A protein surface that mixes charged side chains with small hydrophobic patches sets a binder an awkward problem. Covering the greasy parts also strips water from the polar groups beside them, which then need new partners. The site considered here, on a bacterial Type VI secretion protein, has that mixed character, spread over strands, loops and a helix.

Target sequence: MRNGYLAGLFCCLALGLGGCSSLGFGPSVKLQAATLDVVSMANDDTPLAVDFVAVKDPELHKLLLGLPAAKWFEQREQLQRDYPEGIKVWGLELVPGQHLETEDVPIRGESAAGLLVYASYAGPGMHRLSLDTRKKVWLRFESKNMRLMEP

The starting design was a 71-residue helical minibinder: SKLERIERILRRLRRAIRDYSREIEELKRERRRTKSKRERRRLGREIEELERRMGRAIRTFVEYRLAKLLQ

This is the structural model for those sequences.
Amino acid sequence: MRNGYLAGLFCCLALGLGGCSSLGFGPSVKLQAATLDVVSMANDDTPLAVDFVAVKDPELHKLLLGLPAAKWFEQREQLQRDYPEGIKVWGLELVPGQHLETEDVPIRGESAAGLLVYASYAGPGMHRLSLDTRKKVWLRFESKNMRLMEP
Amino acid sequence: SKLERIERILRRLRRAIRDYSREIEELKRERRRTKSKRERRRLGREIEELERRMGRAIRTFVEYRLAKLLQ
């Protein structure tokens, strides 16, 4: 009698739990779902680069909190080289009129003192938000600035 | 409809990719004409940034093509 097939099926359950380092007792990215809604004609009807930035160290987090998006996008390659374990980035290219709902958050669970989002608006403004410990976010990318919509 | 929105987004992404590709080629031509080492490095950084943005746009385009198939 062939009874070995049933034993093999139960081994797959362990794989579903193996990716989470919930054993880490420091702060981490809690974001697990995002709704990204880009209005028509946003950013003068041009694409937006949008970076979610997980920052490991509190001091680095404070530094980036003072950084406008224009400087982030200018310097992000160098900053990632300077802090390869201290900065993790989830980057998107969004177009006007786009609506995206996703549970695929690549930086989920990364060690982080803070979570920021930057948007590459051409106009003036900081274009940066703090998302910190939120599990779900709804970001609306309006004509000249982005807005966090939900309480 | 949802399908009409996905198709509109695909067209916009294709346009963005084409525009990035054109701008990259223009900057590469400018860099070839430029003798200043400092200016060539500046142009190189700008090209690299556009290539990165184009790559992300291509990834998003593929994701929307897959979403269309699930309709």

All structures and binding outcomes below were computed, not measured. Each mutant was built on the working design, the best so far, and compared with it.

The first mutant changed the binder's Arg56 to Phe. This arginine, in the second helix, formed a salt bridge with the target's Asp51 and lay against Gly91, close to the like charge of Arg76. Following the edit, predicted binding was sharply reduced. No reliable bound pose emerged, perhaps because a rigid ring was too bulky here and left Asp51 unpaired.

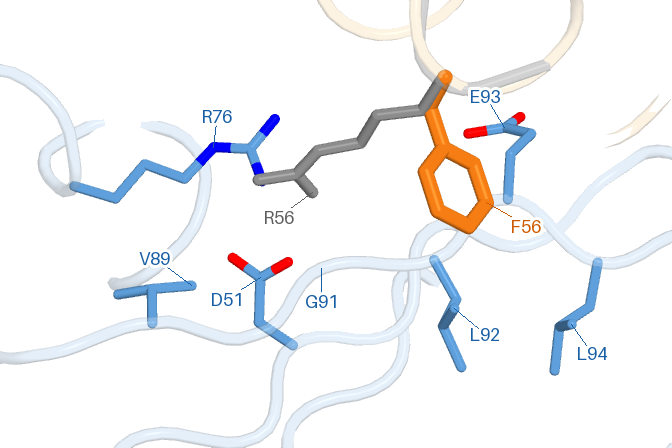
Arg56 to Phe, overlaid on the earlier pose near target Asp51, Arg76 and Gly91, with the old side chain gray, the new one orange and target residues blue. These views use one predicted model apiece and draw its polar contacts as dashes; a bond that most other predictions lack is treated as absent in the text.

Farther along that helix, Ala67, which had no lasting contact with the target, became Gln. What this did to modelled binding was essentially nothing. The glutamine found no steady partner either, and was not kept.

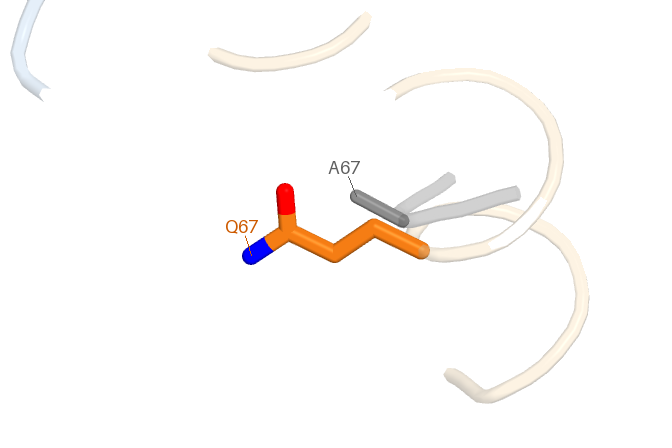
Ala67 to Gln, with no target residue near enough to draw.

Next came Arg12 to Leu with Tyr20 to Asn, both in the binder's first helix. Arg12 formed a salt bridge with the target's Asp45, rested on Val95 and Pro96, and hydrogen-bonded to the Pro96 backbone. Tyr20 lay against the target's Glu93 and hydrogen-bonded to it. With both edits made, recognition was predicted to deteriorate badly, and no dependable pose remained. Leucine cannot pair with a carboxylate and asparagine has less reach than tyrosine, so either could have been responsible.

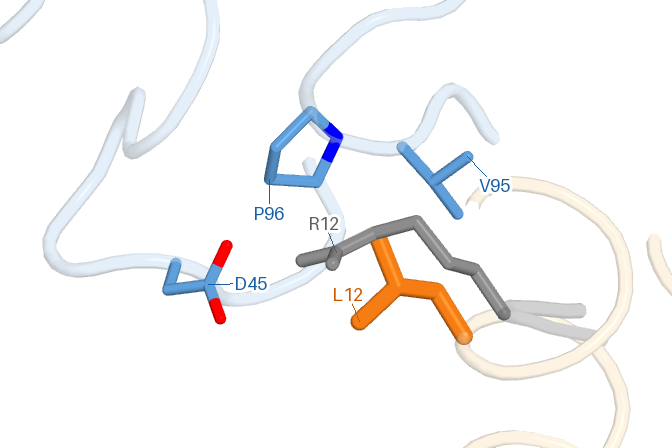
Arg12 to Leu beside target Asp45, Val95 and Pro96.

Another mutant took Arg12 to His and the second helix's Glu49 to Ala, the glutamate having formed a salt bridge with the target's Arg76. Following these edits, computed binding was about the same. His12 hydrogen-bonded to Asp45 and still covered Val95 and Pro96, apparently a passable substitute for arginine. Ala49 only grazed the target's Glu77, and the binder's Ala57 lost touch with Glu93. Neither edit was adopted.

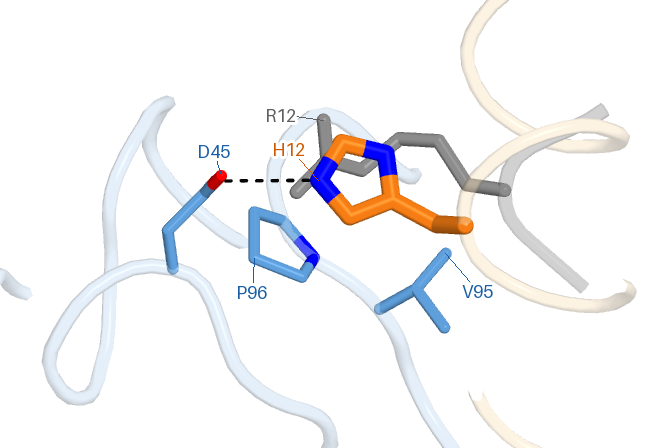
Arg12 to His beside target Asp45, Val95 and Pro96.

Tyr20, with its ring and hydroxyl against the target's Glu93, was then changed to Lys. The effect on predicted binding was to reduce it. Lysine made a salt bridge to Glu93 but lost the packing, suggesting that an exposed ion pair was worth less than the ring.

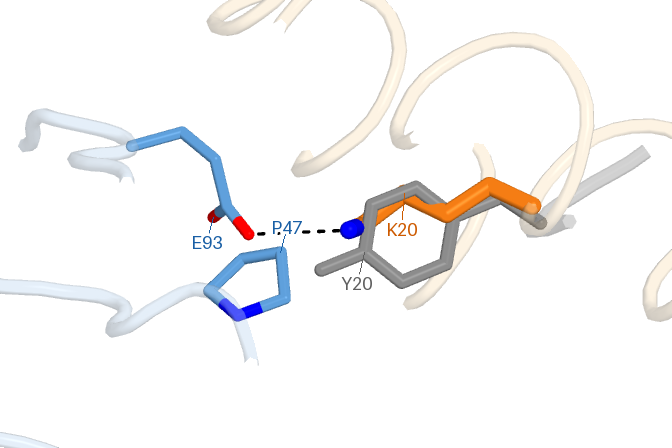
Tyr20 to Lys near target Pro47 and Glu93.

Changing Arg12 to Glu reversed the charge of the residue paired with the target's Asp45. Recognition was expected to deteriorate severely, and no convincing complex formed. Repulsion between neighbouring carboxylates was the likely cause.

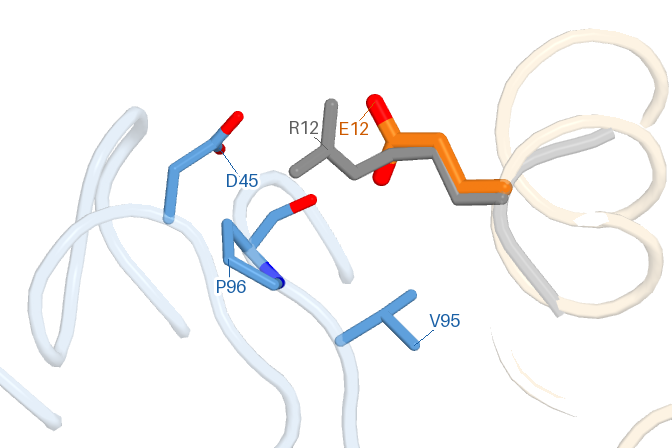
Arg12 to Glu, overlaid on the earlier pose beside target Asp45, Val95 and Pro96.

The adjacent Leu13, which touched only the target's Val95, was changed to Tyr. Following this edit, predicted binding was greatly enhanced. Tyrosine kept the Val95 contact, extended over Glu93 and Gln98, and hydrogen-bonded to both Gln98 and the Glu93 backbone. A ring tipped with a hydroxyl seemed well matched to a hydrophobic patch bordered by polar groups. This became the working design.

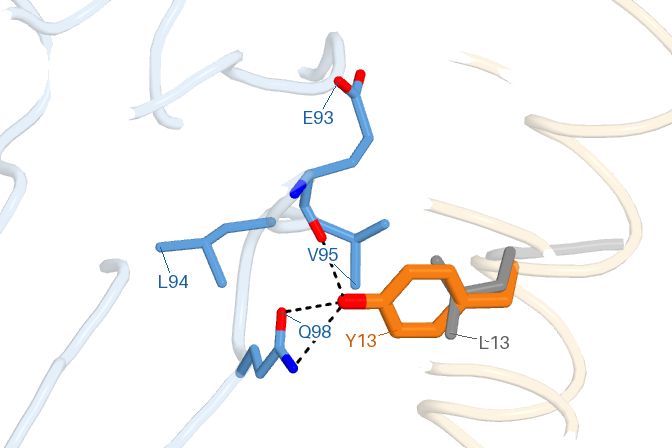
Leu13 to Tyr among target Glu93, Leu94, Val95 and Gln98.

On that background, Tyr20 to Lys was combined with Glu49 to Ala. Tyr20 still engaged the target's Glu93, while Glu49 paired with Arg76 near the like-charged Glu77. The pair of edits cut modelled binding heavily. Lys20 again bridged to Glu93, and Ala49 held no steady contact. The drop exceeded that seen earlier for Lys20 alone, so Glu49 may have mattered here, although the background had changed too.

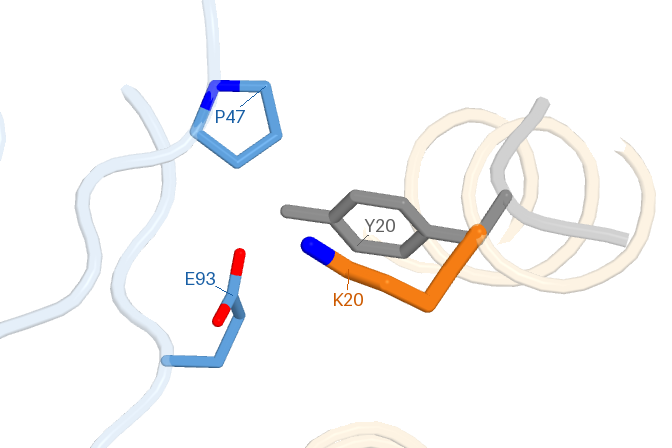
Tyr20 to Lys near target Pro47 and Glu93.

The next mutant joined Ala16 to Ser with Arg56 to Ile. Ala16, in the first helix, just brushed the target's Pro47, while Arg56 paired with Asp51 and lay on Gly91 and Leu92. Recognition was predicted to deteriorate steeply, leaving no trustworthy pose. A hydroxyl beside proline or a poorly fitting isoleucine could each have been the cause.

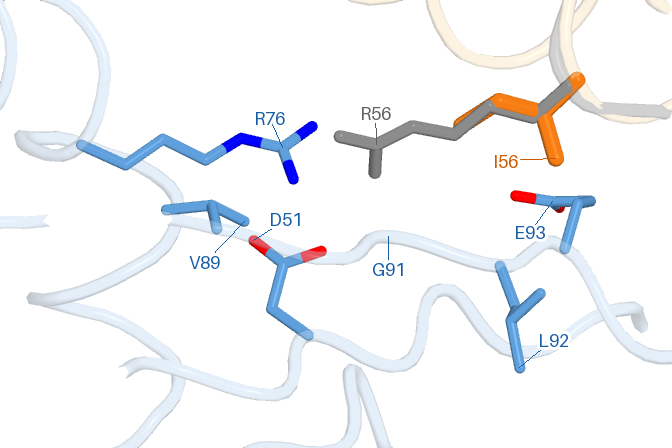
Arg56 to Ile, overlaid on the earlier pose near target Asp51, Arg76, Gly91 and Leu92.

Arg56 then went to Val, together with Arg42 to Glu at a second-helix position with no stable target contact. Following these edits, computed binding was enhanced. Val56 settled against the target's Leu92 and Glu93, while Glu42 remained uninvolved. Elsewhere, the binder's Arg59 gained a hydrogen bond to the Gly91 backbone, Thr60 met Leu92 and Ile9 met Gly97, though Tyr64 lost its hydrogen bond to Gln98.

A compact side chain may have let the helix sit closer to the strand while easing repulsion from the target's Arg76, offsetting the lost salt bridge. Phe and Ile may have been too large for that. Valine was never tried alone, however, and Glu42 could have helped by lowering the binder's positive charge. Both edits were carried forward.

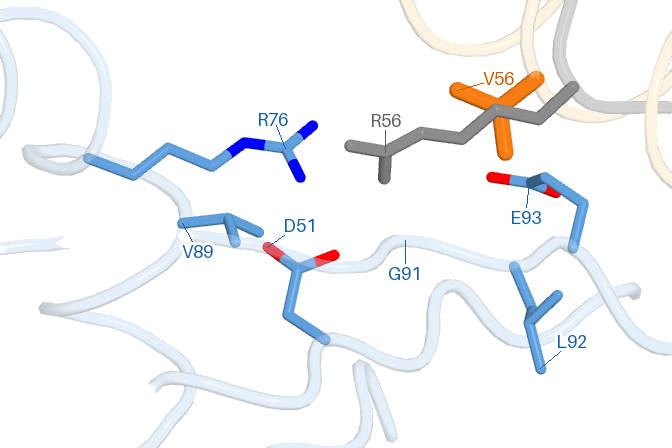
Arg56 to Val near target Asp51, Arg76, Leu92 and Glu93.

Ile9 to Val was then paired with Ala67 to Gln. Ile9, in the first helix, lay on the target's Val95, Gly97 and Gln98, and Ala67 had no regular partner. What the pair did to predicted binding was improve it. Val9 kept Val95 and Gln98, and Gln67 now hydrogen-bonded to the backbone of the target's Glu101. Since Gln67 alone had been neutral earlier, its new bond may have depended on the intervening edits or on Val9. Both entered the working design.

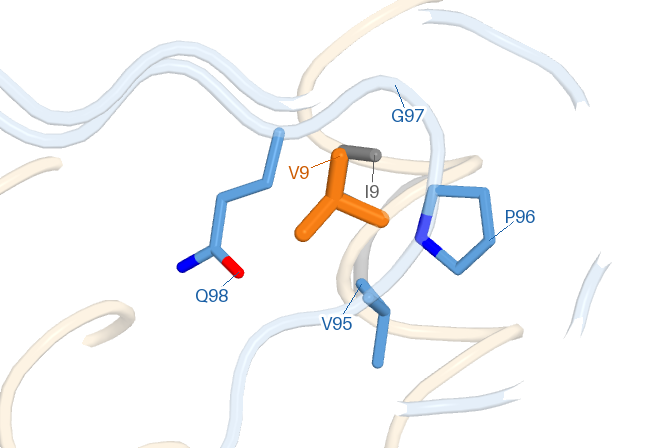
Ile9 to Val beside target Val95, Pro96, Gly97 and Gln98.

Another pairing was Arg12 to Lys with Ala16 to Ser, at positions facing the target's Asp45, Val95 and Pro96, and its Pro47, respectively. Recognition was expected to deteriorate greatly, and the pose became uncertain. Lysine preserved the charge but lacked the flat, hydrogen-bonding group shared by arginine and histidine. Ser16, now present in two mutants with poor predictions, was also a suspect.

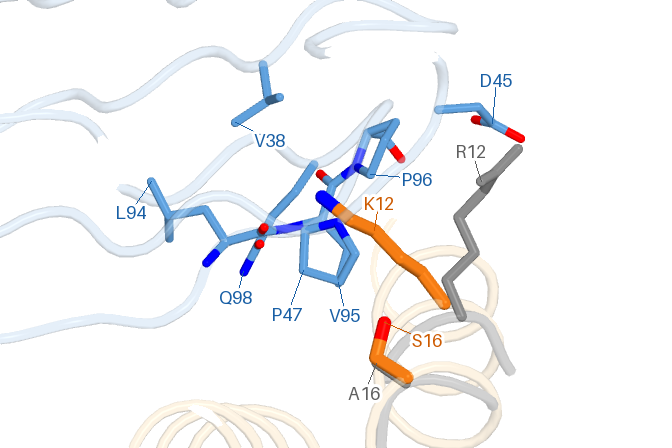
Arg12 to Lys and Ala16 to Ser, overlaid on the earlier pose near target Asp45, Pro47, Val95 and Pro96.

The binder's Arg52 was changed to Leu. It had reached from the second helix to the target's helix, lying against Glu77 in a salt bridge, with Arg76 nearby. Following the edit, modelled binding was much reduced, with no well-defined pose. The Glu77 pairing apparently outweighed any repulsion from Arg76.

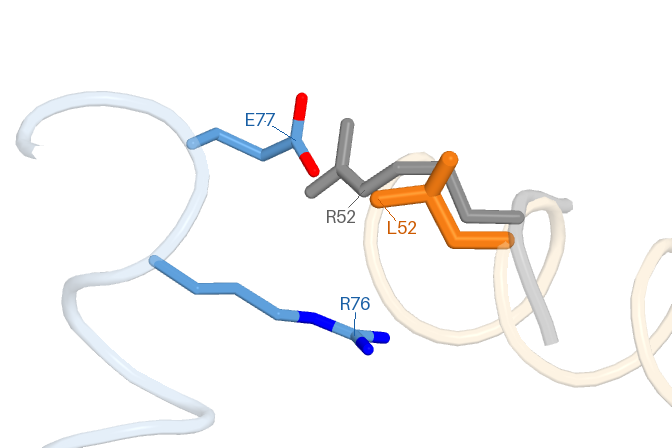
Arg52 to Leu, overlaid on the earlier pose near target Arg76 and Glu77.

Its neighbour Arg53 became Lys. This arginine hydrogen-bonded to the backbone of the target's Pro47, lay on Ala49 and Glu93, and formed a salt bridge with Glu93. The effect on predicted binding was a large reduction, and no credible pose survived. Arginine's broad guanidinium can serve separate acceptors at once, which lysine's single amine probably could not manage here.

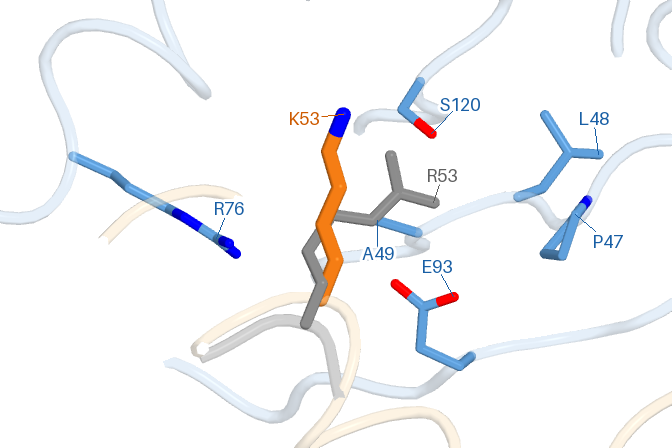
Arg53 to Lys, overlaid on the earlier pose among target Pro47, Ala49 and Glu93.

Arg53 to Glu placed an acid at that same link between the target's Pro47 and Glu93. Recognition was predicted to deteriorate drastically, again without a settled pose. Glutamate could not donate the backbone hydrogen bond and presumably repelled Glu93.

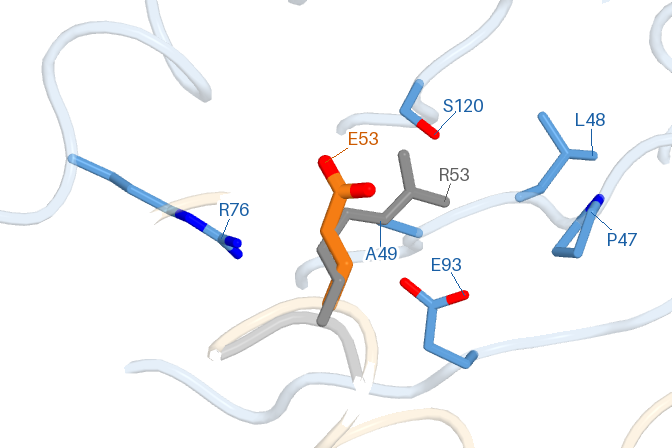
Arg53 to Glu, overlaid on the earlier pose among target Pro47, Ala49 and Glu93.

Arg12 to Ile was then combined with Tyr64 to Glu. Arg12 still paired with the target's Asp45, and Tyr64, in the second helix, rested on Gln98. Following these edits, computed binding was strongly reduced and the pose was unreliable. The loss of the Asp45 partner, the ring, or both could explain it.

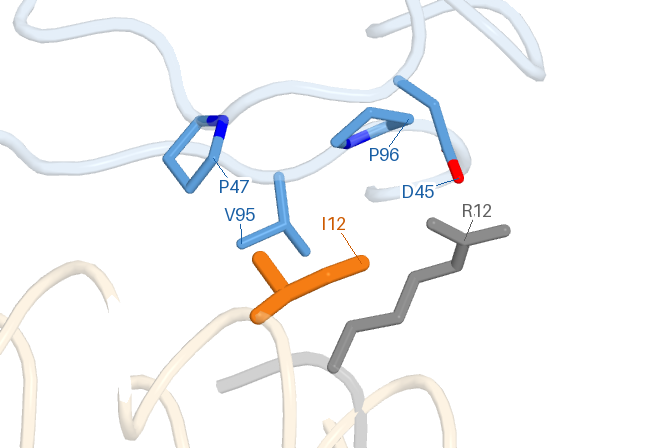
Arg12 to Ile near target Asp45, Pro47, Val95 and Pro96.

Tyr64 to Asp changed only the residue resting on the target's Gln98. What it did to predicted binding was lower it sharply, with no clear pose. A short, charged side chain probably could not replace the ring's broad surface and was costly to shield from water.

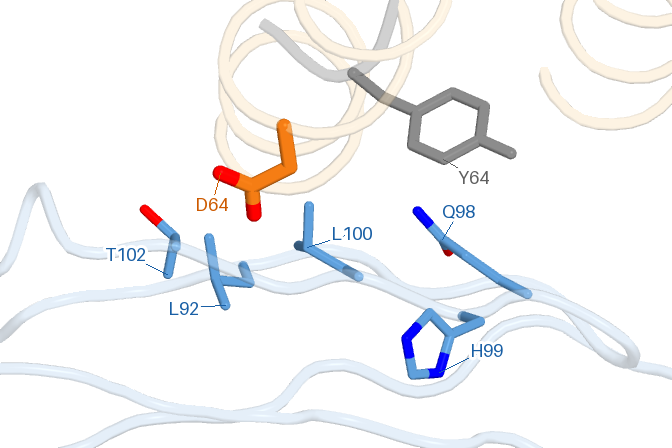
Tyr64 to Asp, overlaid on the earlier pose near target Gln98, His99 and Leu100.

The best design overall therefore carried Ile9 to Val, Leu13 to Tyr, Arg42 to Glu, Arg56 to Val and Ala67 to Gln. It was predicted to bind far better than the start, with a confidently modelled interface.

Final sequence: SKLERIERVLRRYRRAIRDYSREIEELKRERRRTKSKRERRELGREIEELERRMGVAIRTFVEYRLQKLLQ

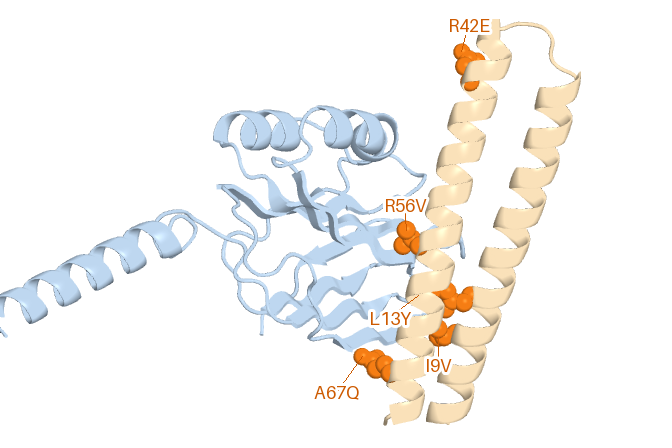
The final complex, with the target pale blue, the binder pale orange and side chains that differ from the start as orange spheres.

For this target, the predictions favor a binder that covers the stretch from Gly91 to Glu101 and hydrogen-bonds to its backbone. Tyrosine at binder position 13 gave the clearest gain, and tyrosines at 20 and 64 were worth keeping against the target's Glu93 and Gln98. Around them, the binder needed Arg53 to link Pro47 and Glu93, Arg52 to meet Glu77, and arginine or possibly histidine at 12 for Asp45. Glu49 opposite Arg76 was a prudent choice, though less clearly required. Compact valines at 9 and 56 and glutamine at 67 were favored, each as part of a paired edit.

The predictions argue against acids at binder positions 12, 53 and 64, leucine at 52 and phenylalanine at 56, and they cast doubt on serine at 16. They also disfavor lysine at 20 and 53, where the right charge did not make up for a different shape.